The target was a Roadblock/LC7 domain-containing protein from Salarchaeum, and the binder was a 67-residue minibinder.

Target sequence: MTELKGYADALREDVGETLRGVAIADLRAREFDVIYMREDIWELYSDETQQEIFEDAVFETMGMNRKEDLFEPLGGLEATVRVFEGGINVLAWADDHGVFVGLGRDEDAIPAAVRTANEIRETL

Starting binder sequence: MTEREKELRKLLRRLRFLLRLYAEAQGFARLYAGNPRKGGWYRKIVDEVPPEIEETIEKIIRVIEEA

In silico complex, binder last:
């Protein structure tokens, strides 16, 4: 937990207010932990919606093996990025654990978010 | 909404999630039956979820019986 907060803090220093949140998903426990969430973002997502987002992330990872098969020469799929009009989500999975990073709509923040998500994933 | 109703909603939501998880894992386990590493990951989910479903159902019944 302390190491995870350190990664979130470093990312926040790098991208500033663009960082909206960092969460860890645990497939075995069927739950997620919010490591960091910007105060104003808490108001946007009810507990029910947060749970639905977690469930969607689980089902996304269940299909990742097919993506790897289709793009076999590229090797393992480490992370996916979804770009919305108002924000950007990064999801990285390793077996039973996932890392979710939420950003504002700043494409320049994507490389740092992907690196951080993968670094956190590798420690899980 | 009462605390009992909140608990039932939470348990029913979990049951819905577990049912979908089981169904999708079962499909992927069959798709990857020829790949022990990938198929094994899904097979572990298929093996682990049924007891969780039973436990969730038993909790739901207990909440109803306590009324």
């Amino acid at each position: 937990m302390t190491e995870l907060k350190g990664y979130a803090d470093a990312l926040r220093e790098d991208v500033g207010e663009t960082l909206r949140g960092v969460a860890i998903a645990d497939l075995r426990a069927r739950e997620f932990d919010v490591i960091y969430m910007r105060e104003d973002i808490w108001e946007l997502y009810s507990d029910e919606t947060q749970q639905e987002i977690f469930e969607d992330a689980v089902f996304e990872t269940m299909g990742m093996n097919r993506k790897e098969d289709l793009f076999e020469p590229l090797g393992g799929l480490e992370a996916t990025v979804r770009v919305f009009e108002g924000g950007i989500n990064v999801l990285a999975w390793a077996d039973d654990h996932g890392v979710f990073v939420g950003l504002g709509r700043d494409e320049d923040a994507i490389p740092a978010a992907v690196r951080t998500a993968n670094e956190i994933r590798e420690t899980l | 909404m009462t605390e009992r109703e909140k608990e039932l909603r939470k348990l029913l939501r979990r049951l819905r999630f577990l049912l979908r998880l089981y169904a999708e894992a079962q499909g992927f386990a069959r798709l990857y039956a020829g790949n022990p590493r990938k198929g094994g990951w899904y097979r572990k989910i298929v093996d682990e979820v049924p007891p969780e479903i039973e436990e969730t159902i038993e909790k739901i019944i207990r909440v109803i019986e306590e009324a």

Every structure and outcome below was computed, not measured, so real binding may differ from what the models predicted.

**F28→T and E52→I**

The first variant combined F28→T in helix 1 with E52→I in helix 2, and it was predicted to destabilize the complex relative to the parent, the starting design. In the parent, the binder's F28 lay against M62, G63 and R66 of the target, while its E52 formed a salt bridge with the target's R30. The model placed neither new side chain dependably, so their contacts could not be read. Isoleucine has no charge to offer R30, which may explain part of the loss. The parent was retained.

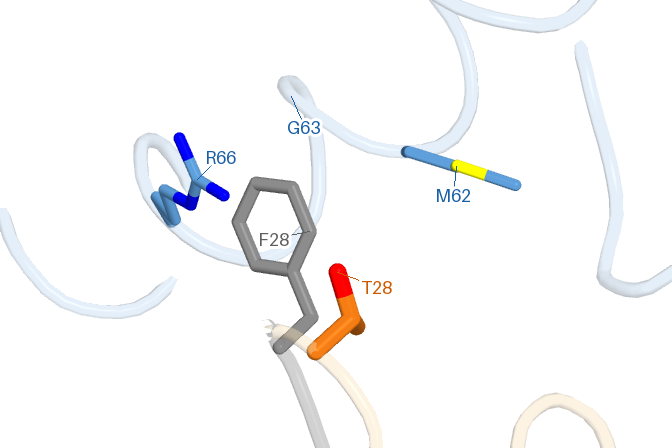
Close-up of F28→T, with the old side chain in gray, the new one in orange and the target's M62, G63 and R66 in blue. Throughout, dashed lines are the polar contacts of just the one model drawn; some don't hold up in repeat predictions, and the text doesn't count them.

**R13→K, A25→V, K38→Q and K44→D**

Two mutations in helix 1, R13→K and A25→V, were joined by two in helix 2, K38→Q and K44→D. Predicted affinity fell sharply, and the parent stayed in place. Its R13 had paired with the target's E48 and E52, and its K38 had packed on N65 and formed salt bridges with E68 and D69. K44 sat near the target's R28, a like charge, and A25 only grazed M62. None of the four replacements was positioned with confidence, so the cause remained open. One candidate is K38→Q, since neutral glutamine cannot form a salt bridge with the acidic pair.

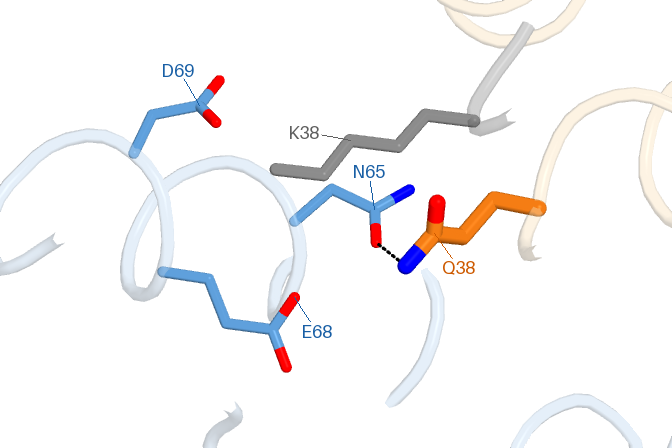
Close-up of K38→Q beside the target's N65, E68 and D69.

**R13→H, F28→E, L31→F and P50→G**

This variant carried R13→H, F28→E and L31→F in helix 1 and P50→G in helix 2. The modelled interface improved plainly, and all four mutations passed into the new parent. H13 gave up the salt bridges of R13 and held no lasting contact with the target. E28 exchanged the packing of F28 for a salt bridge with the target's R66, and F31 packed on R66 as L31 had. Position 50 touched nothing before or after. Elsewhere, the binder's Y32 now packed on R66 and its I45 on M62. The opposite charges of E28 and R66 probably helped, although the four mutations were not separated.

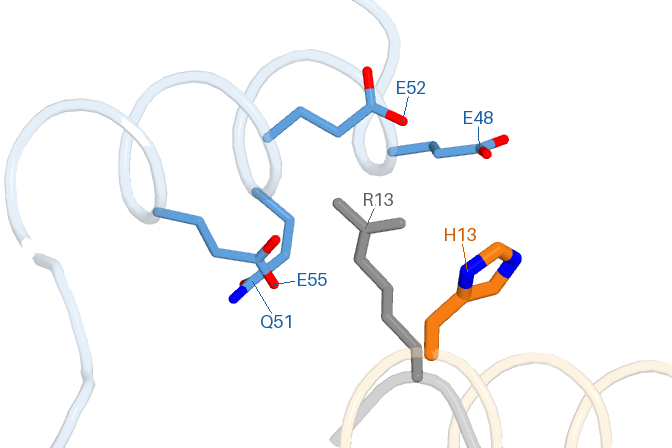
Close-up of R13→H near the target's E48, Q51, E52 and E55.

**F17→Y and I45→L**

With F17→Y in helix 1 and I45→L in helix 2, the complex was predicted to be strongly destabilized, and neither mutation was kept. The parent's F17 packed on R30, E55, V58 and F59 of the target; Y17 kept all of these except V58. L45 still packed on M62, as I45 had. The binder's W41 lost its packing on M62 but gained a side-chain hydrogen bond to the backbone of D95. Tyrosine's added hydroxyl may suit the nonpolar part of this patch poorly, but the modest contact changes do not fully account for so large a drop.

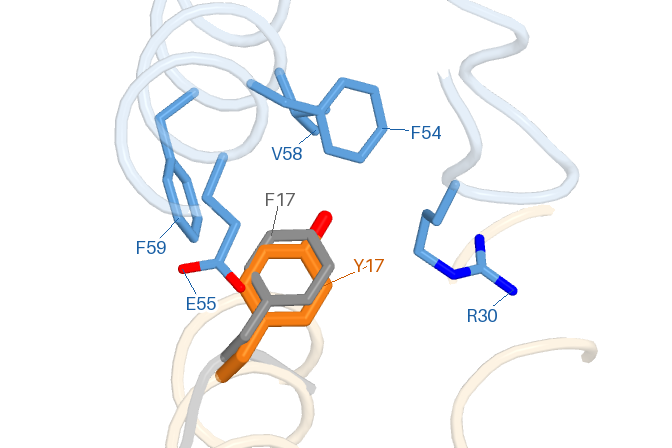
Close-up of F17→Y against the target's R30, F54, E55, V58 and F59.

**E24→L and Y32→G**

Both mutations, E24→L and Y32→G, fell in helix 1. Predicted affinity dropped by a large margin, leaving the parent unchanged. Its E24 packed on the target's F59. Its Y32 did much more: the side chain hydrogen-bonded to the backbone of N65 and R66 and to D69, and packed on N65 and R66. Neither L24 nor G32 was placed reliably by the model. Glycine has no side chain with which to replace the tyrosine's contacts, a likely contributor to the loss, though E24→L was not tested apart from it.

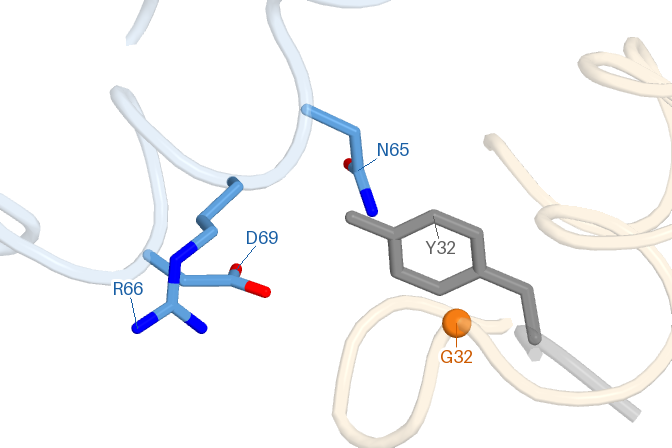
Close-up of Y32→G beside the target's N65, R66 and D69.

**F17→M and E28→F**

Here F17→M was paired with E28→F, both in helix 1, and the modelled interface deteriorated. The parent was kept. M17 held on to the target's E55 and F59 but lost R30 and V58. F28 packed on M62, while the salt bridge from E28 to R66 disappeared, as did the packing of the binder's Y32 on R66. H13 gained a hydrogen bond to E55 and packed against it, evidently without making up the difference. Phenylalanine cannot pair with the charge on R66, which may have weighed against this variant alongside the change at position 17.

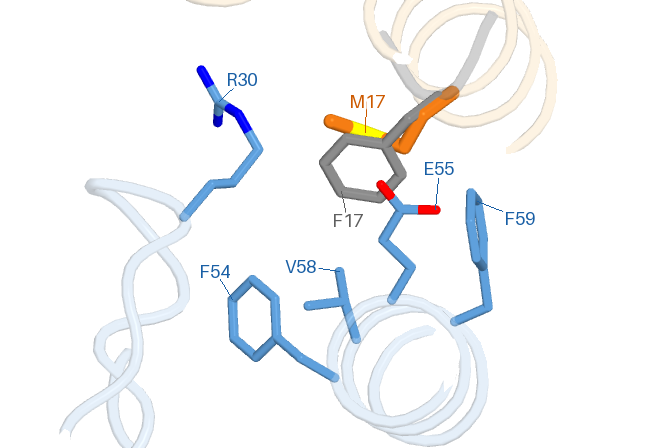
Close-up of F17→M against the target's R30, F54, E55, V58 and F59.

**L21→M and E24→V**

Two neighboring positions on helix 1 changed together, L21→M and E24→V. The variant was predicted to stabilize the complex, a plain gain, and both mutations were carried forward. L21 had packed on the target's R30, F59 and M62; M21 reached L27, R30, V58 and F59. V24 packed on both F59 and M62, where E24 had touched only F59. The binder's F17 also gained packing on F54, while I45 lost its contact with M62. A nonpolar valine probably suits F59 and M62 better than a charged glutamate, but the pair was tested only as a unit.

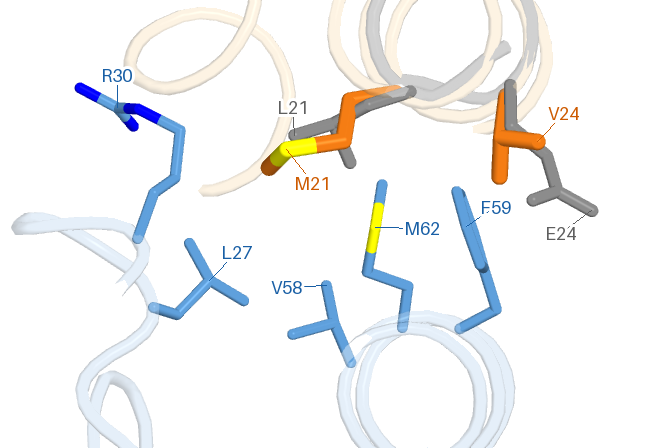
Close-up of L21→M and E24→V beside the target's L27, R30, V58, F59 and M62.

**A25→P and E28→R**

The next variant placed A25→P and E28→R in helix 1, and predicted affinity fell steeply. The parent remained. P25 packed on the target's M62, which A25 had only brushed. R28 lost the salt bridge with R66, instead packing on M62 and hydrogen-bonding to its backbone. The binder's I45 regained M62, but F31 and Y32 both lost their packing on R66. Proline tends to disrupt a helix, which could have disturbed this stretch, though the charge reversal at position 28 may matter just as much.

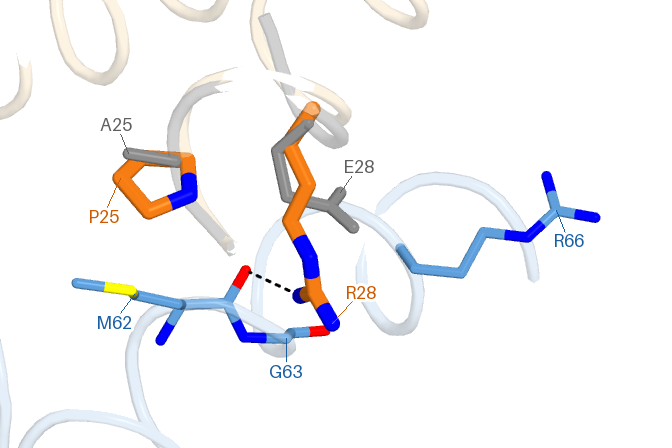
Close-up of E28→R and A25→P near the target's M62, G63 and R66.

**Y42→L and E48→Y**

Both mutations, Y42→L and E48→Y, lay in helix 2. The complex was predicted to be far less stable, and the parent was retained. L42 still packed on the target's M62 but lost the side-chain hydrogen bonds of Y42 to N65 and to the backbone of M62. E48 had formed a salt bridge with the target's R28; Y48 instead packed on L27, R30 and E55 and hydrogen-bonded to Q51 and E55. The whole binder shifted, giving R14 a salt bridge with E55, R37 one with E68, and W41 a hydrogen bond to T61, while F17 lost R30 and F54. Losing polar and charged partners may have outweighed these gains, but the shift obscures any single cause.

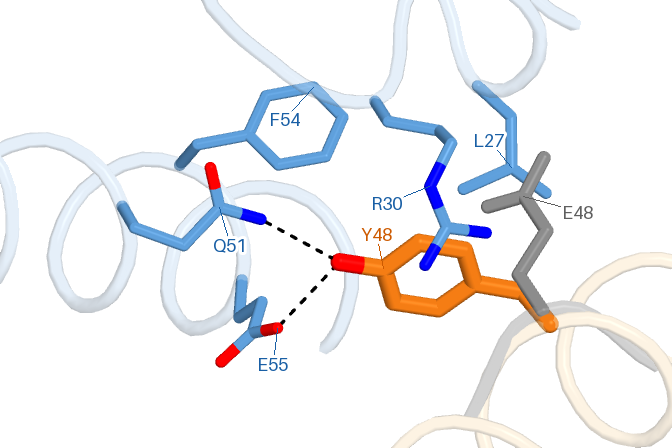
Close-up of E48→Y, with the old binder laid onto the new pose, near the target's L27, R30, Q51, F54 and E55.

**L18→P and E28→Q**

In helix 1, L18→P was combined with E28→Q. The modelled interface deteriorated plainly, and the parent stood. L18 had only skimmed the target's R30, and P18 made no lasting contact. Q28 came just within reach of M62 and no longer paired with R66. The binder's R14 also moved away from the like charge of R30, which might have been expected to help. Uncharged glutamine cannot form the salt bridge that glutamate made, a plausible part of the loss, but the proline may have contributed too.

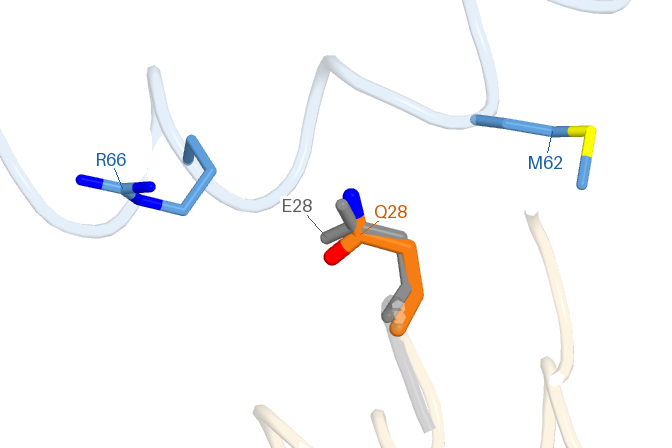
Close-up of E28→Q beside the target's M62 and R66.

**L18→R and F31→Y**

For the helix 1 pair L18→R and F31→Y, predicted affinity was essentially unchanged, and the parent was kept without either mutation. R18 packed on the target's R30 despite carrying the same charge, whereas R14 no longer sat close to it. Y31 packed on R66 just as F31 had. An aromatic ring was preserved at position 31, which may be why that substitution appeared to be tolerated.

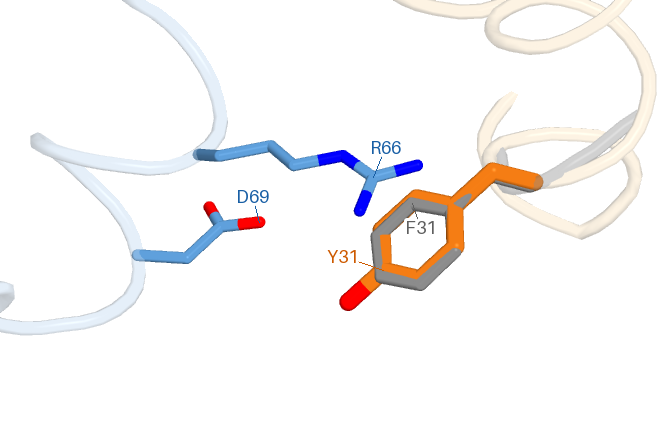
Close-up of F31→Y near the target's R66 and D69.

**Y42→M and E52→L**

Helix 2 was altered at two contact positions, Y42→M and E52→L. This variant was predicted to destabilize the complex severely, so the parent did not change. M42 kept the packing on the target's M62 but not the hydrogen bonds to N65 and the backbone of M62. L52 made no lasting contact, ending the salt bridge between E52 and R30. The binder's W41 picked up T61 but lost L27 and its hydrogen bond to D96; M21 also lost L27, while I45 regained M62. Both new side chains lack the polar or charged groups they replaced, a reasonable explanation for the drop.

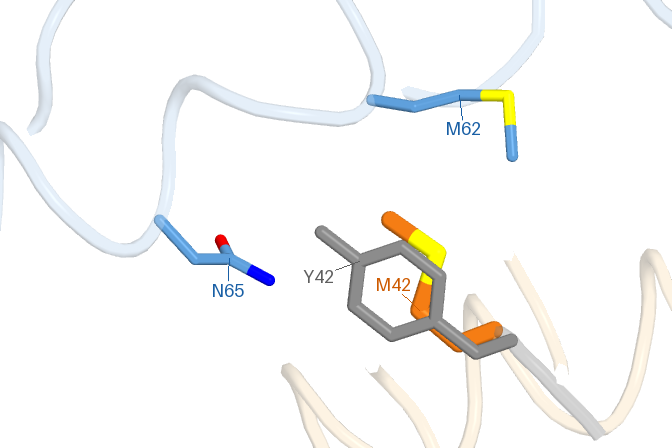
Close-up of Y42→M beside the target's M62 and N65.

**L19→R and K44→E**

L19→R in helix 1 accompanied K44→E in helix 2. Predicted affinity rose plainly, and both mutations entered the new parent. Position 19 had no lasting target contact with either residue. At position 44, a lysine close to the like-charged R28 of the target became a glutamate in a salt bridge with it. H13 gained a hydrogen bond to E55 and packed on it, and M21 added M62, while F17 lost F54. Replacing repulsion with attraction at R28 probably contributed, though L19→R was not isolated.

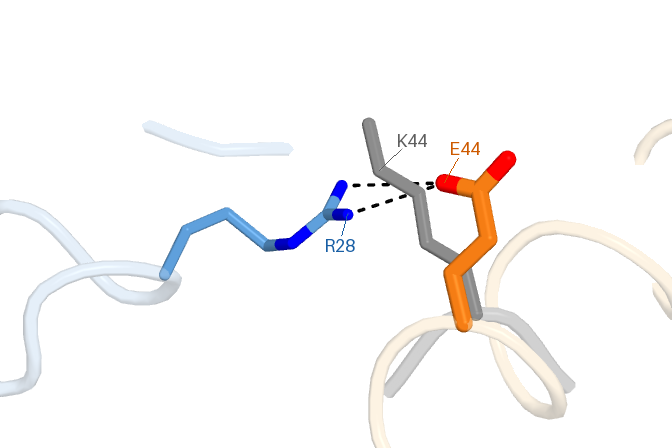
Close-up of K44→E facing the target's R28.

**F17→L and R20→E**

Changing two helix 1 residues, F17→L and R20→E, led to a large predicted loss of affinity, and the parent was retained. L17 still packed on the target's E55 and F59 but dropped R30 and V58. E20 kept the packing on F59 that R20 had made, and the binder's E48 added packing on R28. Leucine is smaller than phenylalanine and has no aromatic ring, so it may fill this patch less well. The effect of R20→E could not be separated.

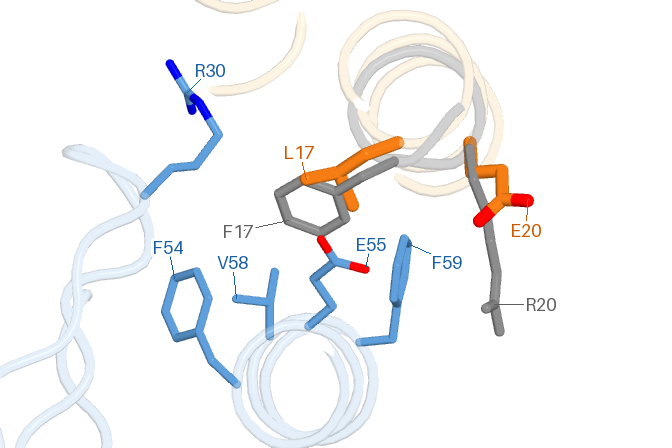
Close-up of F17→L and R20→E against the target's R30, F54, E55, V58 and F59.

**W41→K and V49→E**

This helix 2 variant, W41→K with V49→E, was predicted to bind far more weakly than the parent, which was kept. W41 had packed on L27, M62 and D95 of the target and hydrogen-bonded to D96; K41 came only marginally near T61 and N65. E49 replaced the packing of V49 on R30 with a salt bridge. Farther away, F17 lost V58, and M21 lost L27 and V58. Lysine lacks the tryptophan's large aromatic surface, the likeliest source of the damage, and the new salt bridge evidently did not compensate.

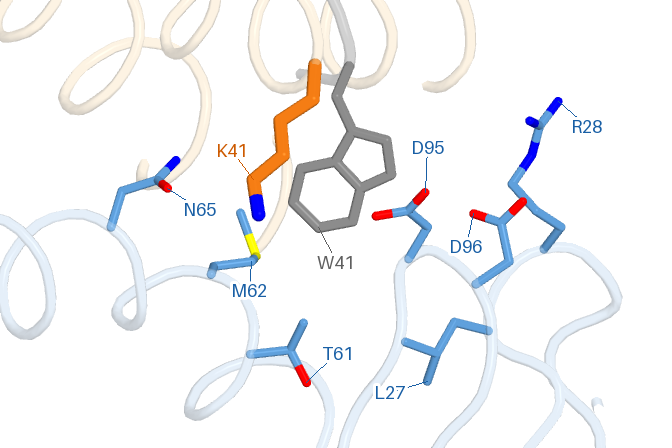
Close-up of W41→K near the target's L27, R28, T61, M62, N65, D95 and D96.

**R20→E, M21→Q, K38→Y and E44→L**

Four mutations came together: R20→E and M21→Q in helix 1, K38→Y and E44→L in helix 2. The modelled interface deteriorated greatly, and none was adopted. E20 stayed packed on the target's F59. Q21 kept F59 and M62 but lost L27, R30 and V58. Y38 packed on N65 and D69 and hydrogen-bonded to E68, losing the salt bridge of K38 with D69. L44 hardly met R28, and its salt bridge was gone. The binder's R37 paired with E68 and E48 packed on R28, but Y32 lost its packing on N65 and its hydrogen bonds to the backbone of N65 and R66. Leucine cannot answer the charge on R28, one likely cost among several.

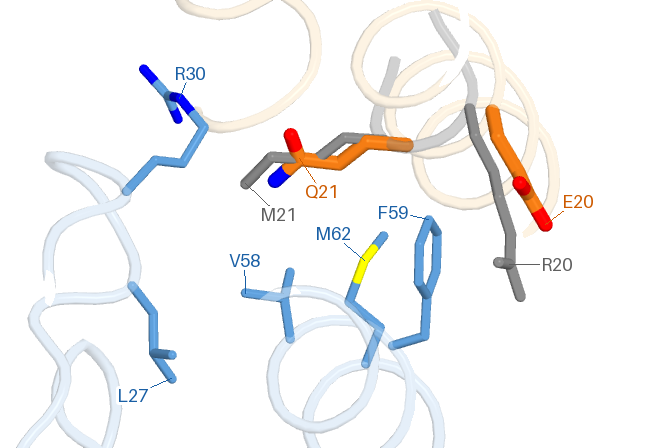
Close-up of M21→Q and R20→E beside the target's L27, R30, V58, F59 and M62.

**The final design**

The best design overall was the parent established by L19→R and K44→E. It carried eight mutations from the start: R13→H, L19→R, L21→M, E24→V, F28→E, L31→F, K44→E and P50→G. Its predicted affinity was far higher than that of the starting design.

Final binder sequence: MTEREKELRKLLHRLRFLRRMYAVAQGEARFYAGNPRKGGWYREIVDEVGPEIEETIEKIIRVIEEA

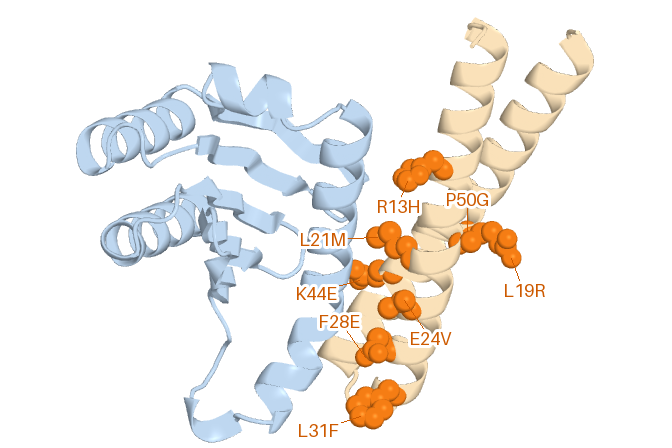
The whole final complex, with the target in pale blue, the binder in pale orange and the side chains that differ from the start as orange spheres.

**What this target wants from a binder**

The predictions favor a nonpolar strip on helix 1 facing the target's V58, F59 and M62. Phenylalanine was the best residue tried at position 17: tyrosine, methionine and leucine all lost V58, and every variant carrying them fell, though each had a partner mutation. Methionine at 21 and valine at 24 came in together with a gain, while glutamine at 21 appeared only in a losing set.

Around this strip, the predictions favor acidic side chains opposite the target's arginines: E28 for R66, E44 and E48 for R28, and E52 for R30. Uncharged replacements at these positions accompanied losses, as did arginine at 28. Lysine at 38 suits the acidic D69; glutamine and tyrosine there both belonged to losing variants. An added salt bridge is no guarantee, however, as V49→E showed.

Y32, W41 and Y42 combine packing with hydrogen bonds, and the predictions favor keeping all three. Position 31 appeared to accept either phenylalanine or tyrosine against R66. Proline within helix 1 is best avoided, since both variants containing it declined. Because nearly every mutation was tested in company, these are preferences for whole combinations more firmly than for single residues.